# Redesigning a minibinder for a GIY-YIG nuclease family protein

The target was a GIY-YIG nuclease family protein from Chloroflexota.

Target sequence: MPPRTPGTYALLIRLERELTLTVGRLGTFVLAPGWYVYLGSALGGLAARLARHESREKRLRWHIDYLLAQAELVEAWWAAGSERQECRWAQAVLRLPGATVPIRRFGASDCRCPAHLVAFTDRPHRQDLAALLWAGSAGRLVGQVANLSLDRTG

Starting binder sequence: QKTYDPENPEDIKEFIKELKKLAKKFGGEFEKLWEEVEKLIKIMGMDEENISEGALMDIVDVLEENIKKLGPEEAKELEKILKSLPQ

Predicted starting complex, target first:
């Protein structure tokens, strides 16, 4: 289980069907079916934030909420600590083969990253993601919860 | 109803100001909730007038986790201000 402490996290998301998504002032975008990695930080606490991402009984507010409402949350990784690492993690994930940016600046309003949502046609290898997150955590605890599927029965 | 754009720093500032007004109005559990928000802001190295969009997301997490501790009128007013954020 994720700790209640502050931390940085990554979500592996599977989108089965094309999705039209409106993202505030960024515009309206068409997301292709595929795999998505979202990077974020939870300075208010990892446990609550990740539980909210898994929950089906929440007010949809942030742009990631609308993606998750139509997609499957497959896995989550986290590193505890008050240092925000999502920008560094996003840049590392962008270097993986096949990485693309479907929505420039998604989730990146506080930094200079191209985006905190990275898309792939094929599932990125779990070992490649784990290695990047481990290196990014500087030896801090890295936790993982596999098979965090959203309840599709509703 | 007023809508606050989380990408607009002045709108974030107004959102926080309205939250603080509600905490003063109701006192009690709402004031305790505001104290939690205030503590979080300090931990992030910010102040009430310089809240980033990322920090706003963290603040809203705290609000949503604790809304159930409020009485029905307080919760209704907090829901109104939370609905003022787009989407």
């Amino acid at each position: 289980m994720p700790p209640r402490t502050p931390g940085t996290y990554a979500l592996l998301i599977r989108l089965e069907r094309e999705l039209t998504l409106t993202v505030g002032r960024l515009g309206t975008f068409v997301l292709a079916p595929g795999w998505y990695v979202y990077l974020g930080s939870a300075l208010g606490g990892l446990a609550a934030r990740l539980a909210r991402h898994e929950s089906r009984e929440k007010r949809l507010r942030w742009h990631i909420d609308y993606l998750l409402a139509q997609a499957e949350l497959v896995e989550a990784w986290w590193a505890a600590g008050s240092e925000r690492q999502e920008c560094r993690w996003a840049q590392a994930v962008l270097r993986l083969p096949g990485a693309t940016v479907p929505i420039r600046r998604f989730g990146a309003s506080d930094c200079r990253c191209p985006a905190h949502l990275v898309a792939f046609t094929d599932r990125p290898h779990r070992q490649d993601l784990a290695a990047l997150l481990w290196a990014g955590s500087a030896g801090r605890l890295v936790g993982q919860v596999a098979n965090l599927s959203l309840d599709r029965t509703g | 109803q007023k809508t606050y754009d989380p990408e607009n720093p002045e709108d974030i500032k107004e959102f926080i100001k309205e939250l603080k007004k509600l905490a003063k109005k109701f006192g009690g559990e709402f004031e305790k909730l505001w104290e939690e928000v205030e503590k979080l802001i300090k931990i992030m190295g910010m102040d009430e007038e310089n809240i980033s969009e990322g920090a706003l997301m963290d603040i809203v997490d705290v609000l949503e986790e604790n809304i159930k501790k409020l009485g029905p009128e307080e919760a209704k007013e907090l829901e109104k201000i939370l609905k003022s954020l787009p989407q």

Every structure here was predicted, and every binding outcome was inferred from those models rather than measured.

## Round 1: D61E

D61E ranked worse than the starting design, which remained the baseline. In binder helix 3, D61 had rested against target R49 and formed a salt bridge with it, and glutamate did both too. Elsewhere, binder E64 lost its salt bridge to target R52. The extra methylene may have fitted less comfortably, but the contacts gave no clear explanation.

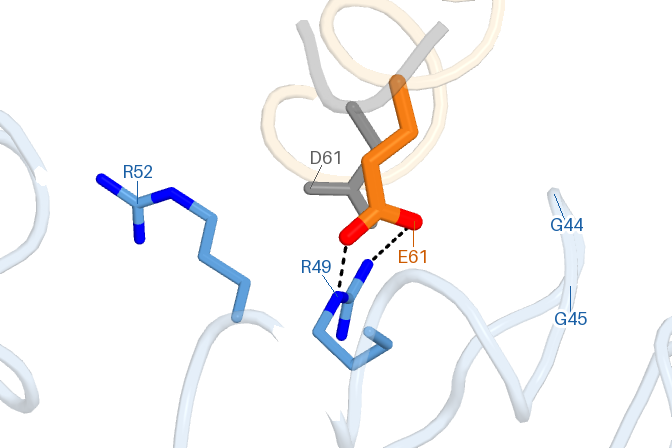
D61E, with the old side chain in gray, the new one in orange and target residues, including R49 and R52, in blue. These views use one predicted model apiece and draw its polar contacts as dashes; a bond that most other predictions lack is treated as absent in the text.

## Round 2: M57D

With M57D, predicted binding was reduced. The helix 3 methionine had lain against target R49 and W62, whereas the shorter aspartate reached only W62. A negative charge might look attractive near an arginine, but this site probably needed enough length to cover both residues, and a carboxylate is costly to shield from water beside an aromatic ring.

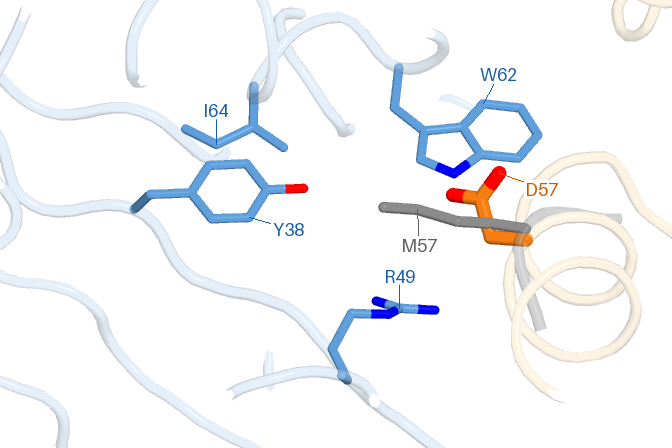
M57D beside target Y38, R49, W62 and I64.

## Round 3: E64L

E64L was computed to be unfavorable. From helix 3, the glutamate had formed salt bridges with target R52 and R61, while leucine only grazed R61. The likely cost was giving up charge pairing without finding a hydrophobic surface in return.

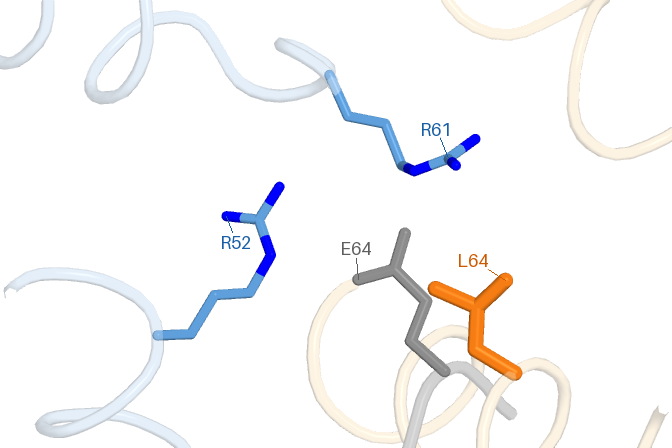
E64L with target R52 and R61.

## Round 4: D58A

The modelled interface deteriorated with D58A. This helix 3 aspartate had leaned on target L43, hydrogen-bonded to its backbone and made a salt bridge with target R49. Alanine still touched L43 but could make neither polar interaction, which suggested that the carboxylate was the valuable part.

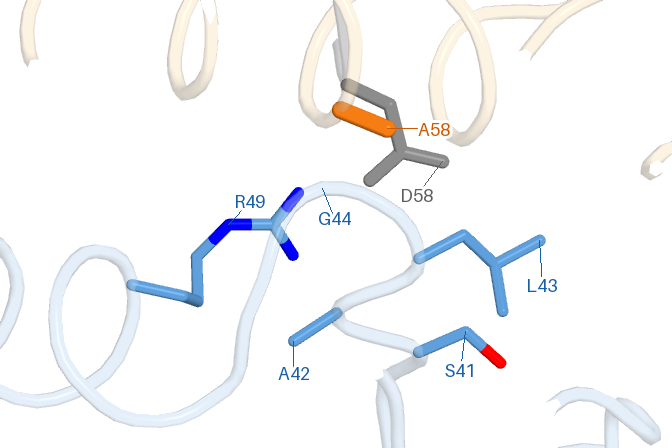
D58A near target R49 and the stretch from S41 to G44.

## Round 5: L82A

L82A ranked worse than the baseline. In helix 4, the leucine had nestled against target R61 and made a backbone hydrogen bond to it. Alanine scarcely reached that arginine, and the hydrogen bond disappeared. Since alanine has the same backbone groups, the larger side chain may have been holding the partners in position for that bond.

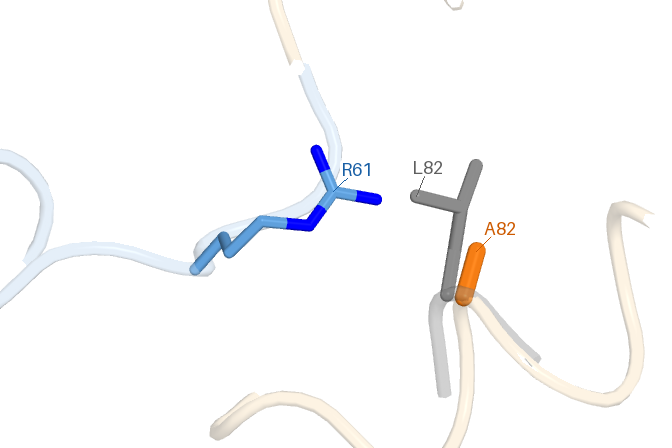
L82A next to target R61.

## Round 6: E7D+E65K+L82I+Q87M

The combination E7D+E65K+L82I+Q87M reduced predicted binding, and the binder shifted on the target. In the binder's N-terminal loop, E7D traded a salt bridge with target R25 for hydrogen bonds to target H63 and the G107 backbone. E65K, in helix 3, lost contact with target A48, and L82I, in helix 4, kept only a glancing touch on target R61.

At the binder's C terminus, Q87 had touched target R61 and Y66 and hydrogen-bonded to H63. Methionine instead lay against target R59 and made a backbone hydrogen bond to Y66. The loosening at binder position 82 echoed round 5, but no single change could be blamed.

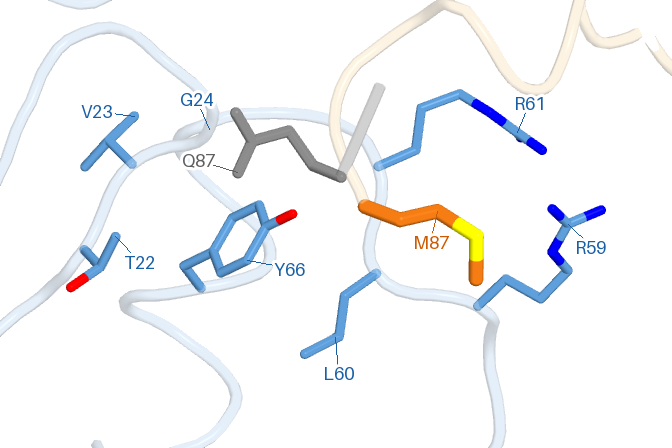
Q87M among target residues including R59, R61 and Y66.

## Round 7: Y4F

Predicted binding was essentially unchanged by Y4F, so the starting design stayed as the baseline. Neither aromatic residue made lasting contact with the target from this loop position.

Other contacts did move. Binder M46 and S52 settled against target D110, while the backbone hydrogen bond from binder G54 to D110 and the bridge from binder E64 to target R52 disappeared. Those losses had also occurred in rounds 1, 3 and 4, so they probably did not explain those outcomes by themselves.

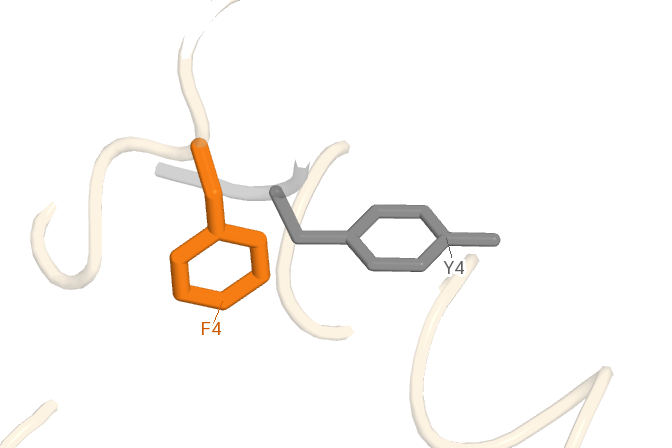
Y4F, with the old binder laid onto the new pose and no target residue close enough to draw.

## Round 8: E79Q

E79Q ranked about level with the baseline and was not kept. The helix 4 glutamate had paired with target R59, whereas glutamine had no persistent partner. Either that salt bridge contributed little, or a new hydrogen bond between binder E7 and target H63 offset its loss.

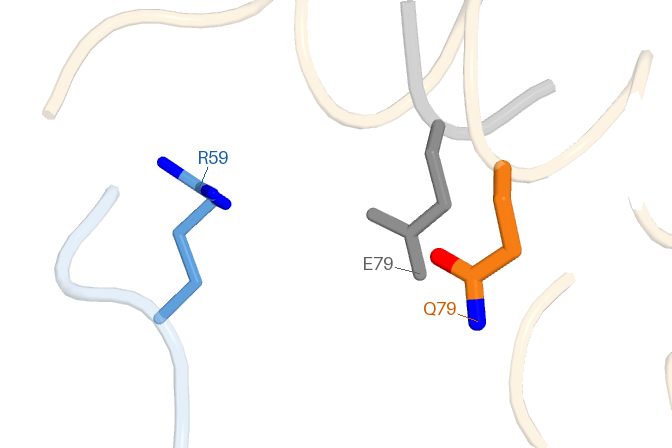
E79Q alongside target R59.

## Round 9: E35K+M57D+V60L+E79Y

E35K+M57D+V60L+E79Y ranked far worse. The binder could not be placed reliably on the target, so its new contacts could not be interpreted. In the baseline, binder M57 and V60 in helix 3 had both touched target W62, binder E79 had paired with target R59, and E35 in helix 2 had lacked a stable target contact. M57D had already been computed to be unfavorable alone. Enlarging its neighbor may have compounded the problem, though the individual effects could not be separated.

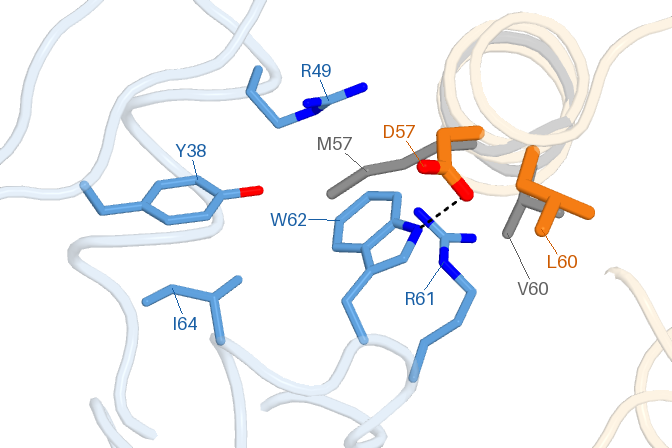
M57D+V60L with target residues including R49, R61 and W62.

## Round 10: P86G

The modelled interface improved with P86G, which became part of the baseline. Proline in the binder's C-terminal loop had only brushed target R61, and glycine did little more, brushing L60 and R61. The gains appeared elsewhere, as binder E7 touched and hydrogen-bonded to target H63 and binder E53 met target W62.

Glycine allows backbone angles that proline forbids, so a freer tail may have helped the binder settle. Similar contacts had appeared in earlier rounds without benefit, however, leaving the cause uncertain.

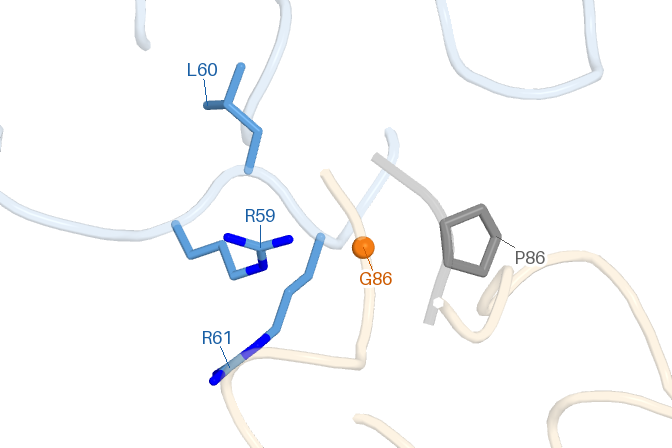
P86G near target R59, L60 and R61.

## Round 11: E53D

Against the new baseline, E53D was computed to be unfavorable. At the start of helix 3, glutamate had lain along target W62 and S109. Aspartate hydrogen-bonded to S109, but lost W62 and brought its negative charge close to target D110. Repulsion and poorer packing were plausible causes, and binder D5 also lost its salt bridge to target R25.

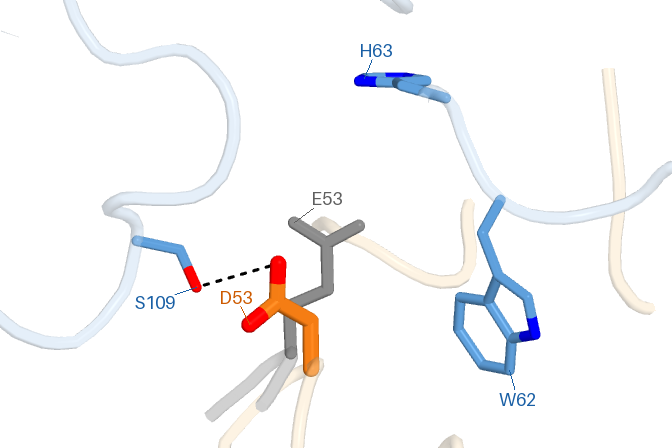
E53D beside target W62, H63 and S109.

## Round 12: G54R

G54R improved predicted binding and was carried forward with P86G. The helix 3 glycine had hardly reached target R84 and S109. Arginine extended along target R84, E86 and D110, forming salt bridges with both acidic residues.

Filling this space with a complementary charge apparently outweighed both the nearby positive charge of R84 and the lost contacts from binder E65 to target A48 and binder Q87 to target Y66. Even an arginine-rich surface could offer a local patch suited to a positive side chain.

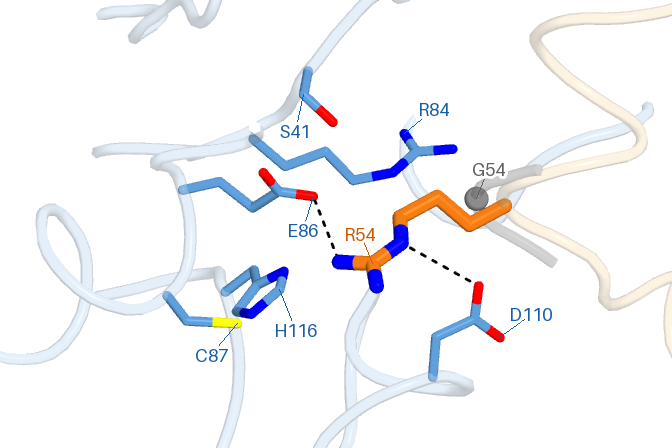
G54R among target residues including R84, E86 and D110.

## Round 13: K83E

K83E made no appreciable difference to predicted binding, and the baseline stood. The helix 4 lysine had made a backbone hydrogen bond to target R59, and glutamate replaced it with a salt bridge. Together with round 8, this suggested that charge pairing with R59 was worth little alone, perhaps because water competed well for those charges.

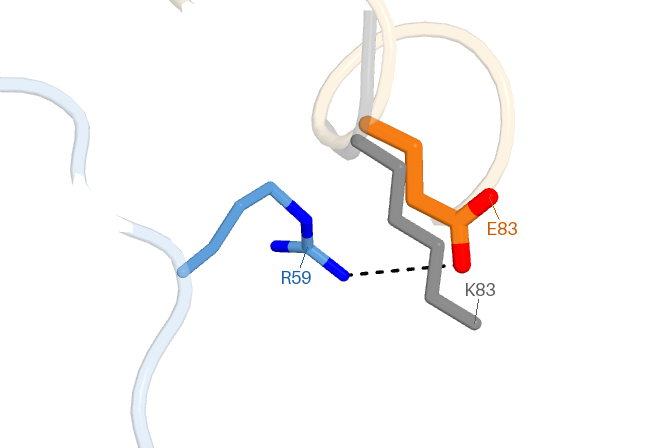
K83E next to target R59.

## Round 14: E7N

With E7N, the design ranked about the same, so the change was not retained. The loop glutamate had touched target G24, R25 and H63, hydrogen-bonding to the R25 backbone and to H63. Asparagine kept only the H63 interactions, while binder E65 regained contact with target A48. Neither the charge nor the longer reach seemed essential at binder position 7.

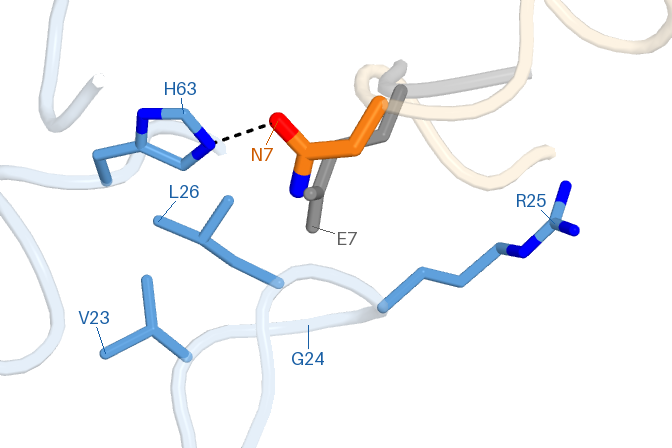
E7N with target residues including G24, R25 and H63.

## Round 15: D5N+E53P+M57Q+K83D

D5N+E53P+M57Q+K83D was computed to be favorable, and all four changes joined the baseline. In the N-terminal loop, D5N gave up a salt bridge to target R25, and binder E7 also drew away from that arginine. E53P exchanged contact with target W62 for contact with target D110. Proline often fits the first turn of a helix and, unlike the aspartate of round 11, brought no negative charge toward D110.

Further along helix 3, M57Q preserved contact with target R49 and W62, plausibly because glutamine is neutral and about as long as methionine. In helix 4, K83D replaced a backbone hydrogen bond to target R59 with packing and a salt bridge. None of these changes was tested alone, so the credit belonged to the set.

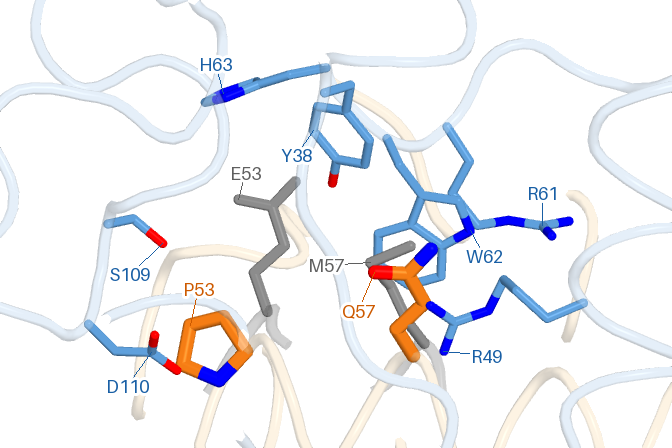
E53P+M57Q among target residues including R49, W62, S109 and D110.

## Round 16: D61N

Predicted binding fell with D61N. Asparagine in helix 3 still rested against target R49, but a hydrogen bond replaced the salt bridge. A new hydrogen bond from binder D58 to the target G44 backbone did not make up the difference. Since D61E had preserved the charge and D61N roughly the shape, this position appeared to need both.

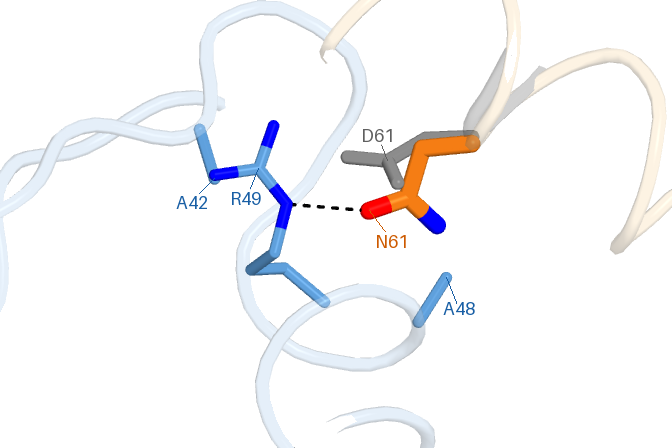
D61N near target A42, A48 and R49.

## Round 17: S52T

S52T was computed to be roughly neutral and was not adopted. In the loop before helix 3, serine and threonine each touched target D110 and hydrogen-bonded to it, so the added methyl group seemed to matter little. Binder Q87 gained hydrogen bonds to the backbone of target R25 and R61, with no evident benefit to the ranking.

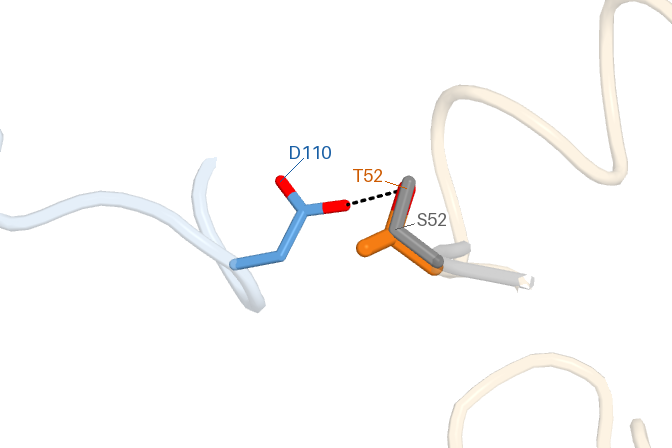
S52T beside target D110.

## The final design: D5N+E53P+G54R+M57Q+K83D+P86G

The best design was the baseline set in round 15, which also carried P86G and G54R. It ranked far better than the starting design, and its interface was predicted with confidence.

Final binder sequence: QKTYNPENPEDIKEFIKELKKLAKKFGGEFEKLWEEVEKLIKIMGMDEENISPRALQDIVDVLEENIKKLGPEEAKELEKILDSLGQ

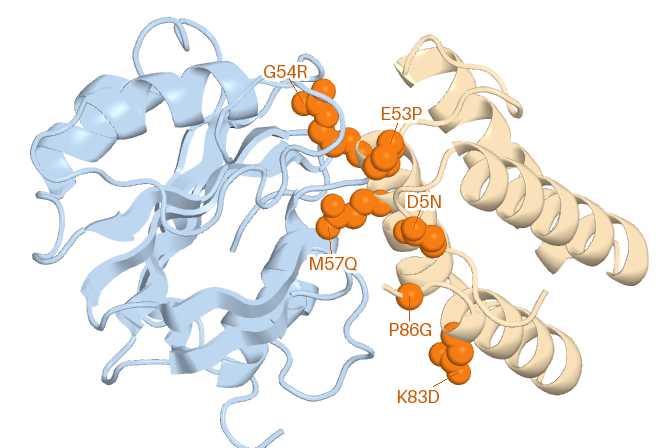
The whole final complex, with the target in pale blue, the binder in pale orange and side chains that differ from the start as orange spheres.

## What the predictions favored for this target

The predictions favored an interface built on binder helix 3, with charges matched to each local patch. Binder D58 and D61 paired with target R49, D58 also reached the target L43 backbone, and binder E64 paired with target R52 and R61. Near the start of the helix the preference reversed, with arginine at binder position 54 engaging target E86 and D110.

Around target W62, the best model placed uncharged binder residues: P6, L56, Q57 and V60. Position 57 appeared to suit a long, neutral side chain that could also reach target R49. Beyond that helix, leucine was preferred at binder position 82, beside target R61, and glycine ranked above proline at 86. Binder positions 4, 7, 52, 79 and 83 tolerated the single changes tried.

The predictions argued against aspartate at binder position 53 or 57, removing the carboxylate at 58 or 64, and trimming L82 to alanine. At binder position 61, even the conservative replacements glutamate and asparagine reduced predicted binding, making a short acidic side chain the favored partner for target R49.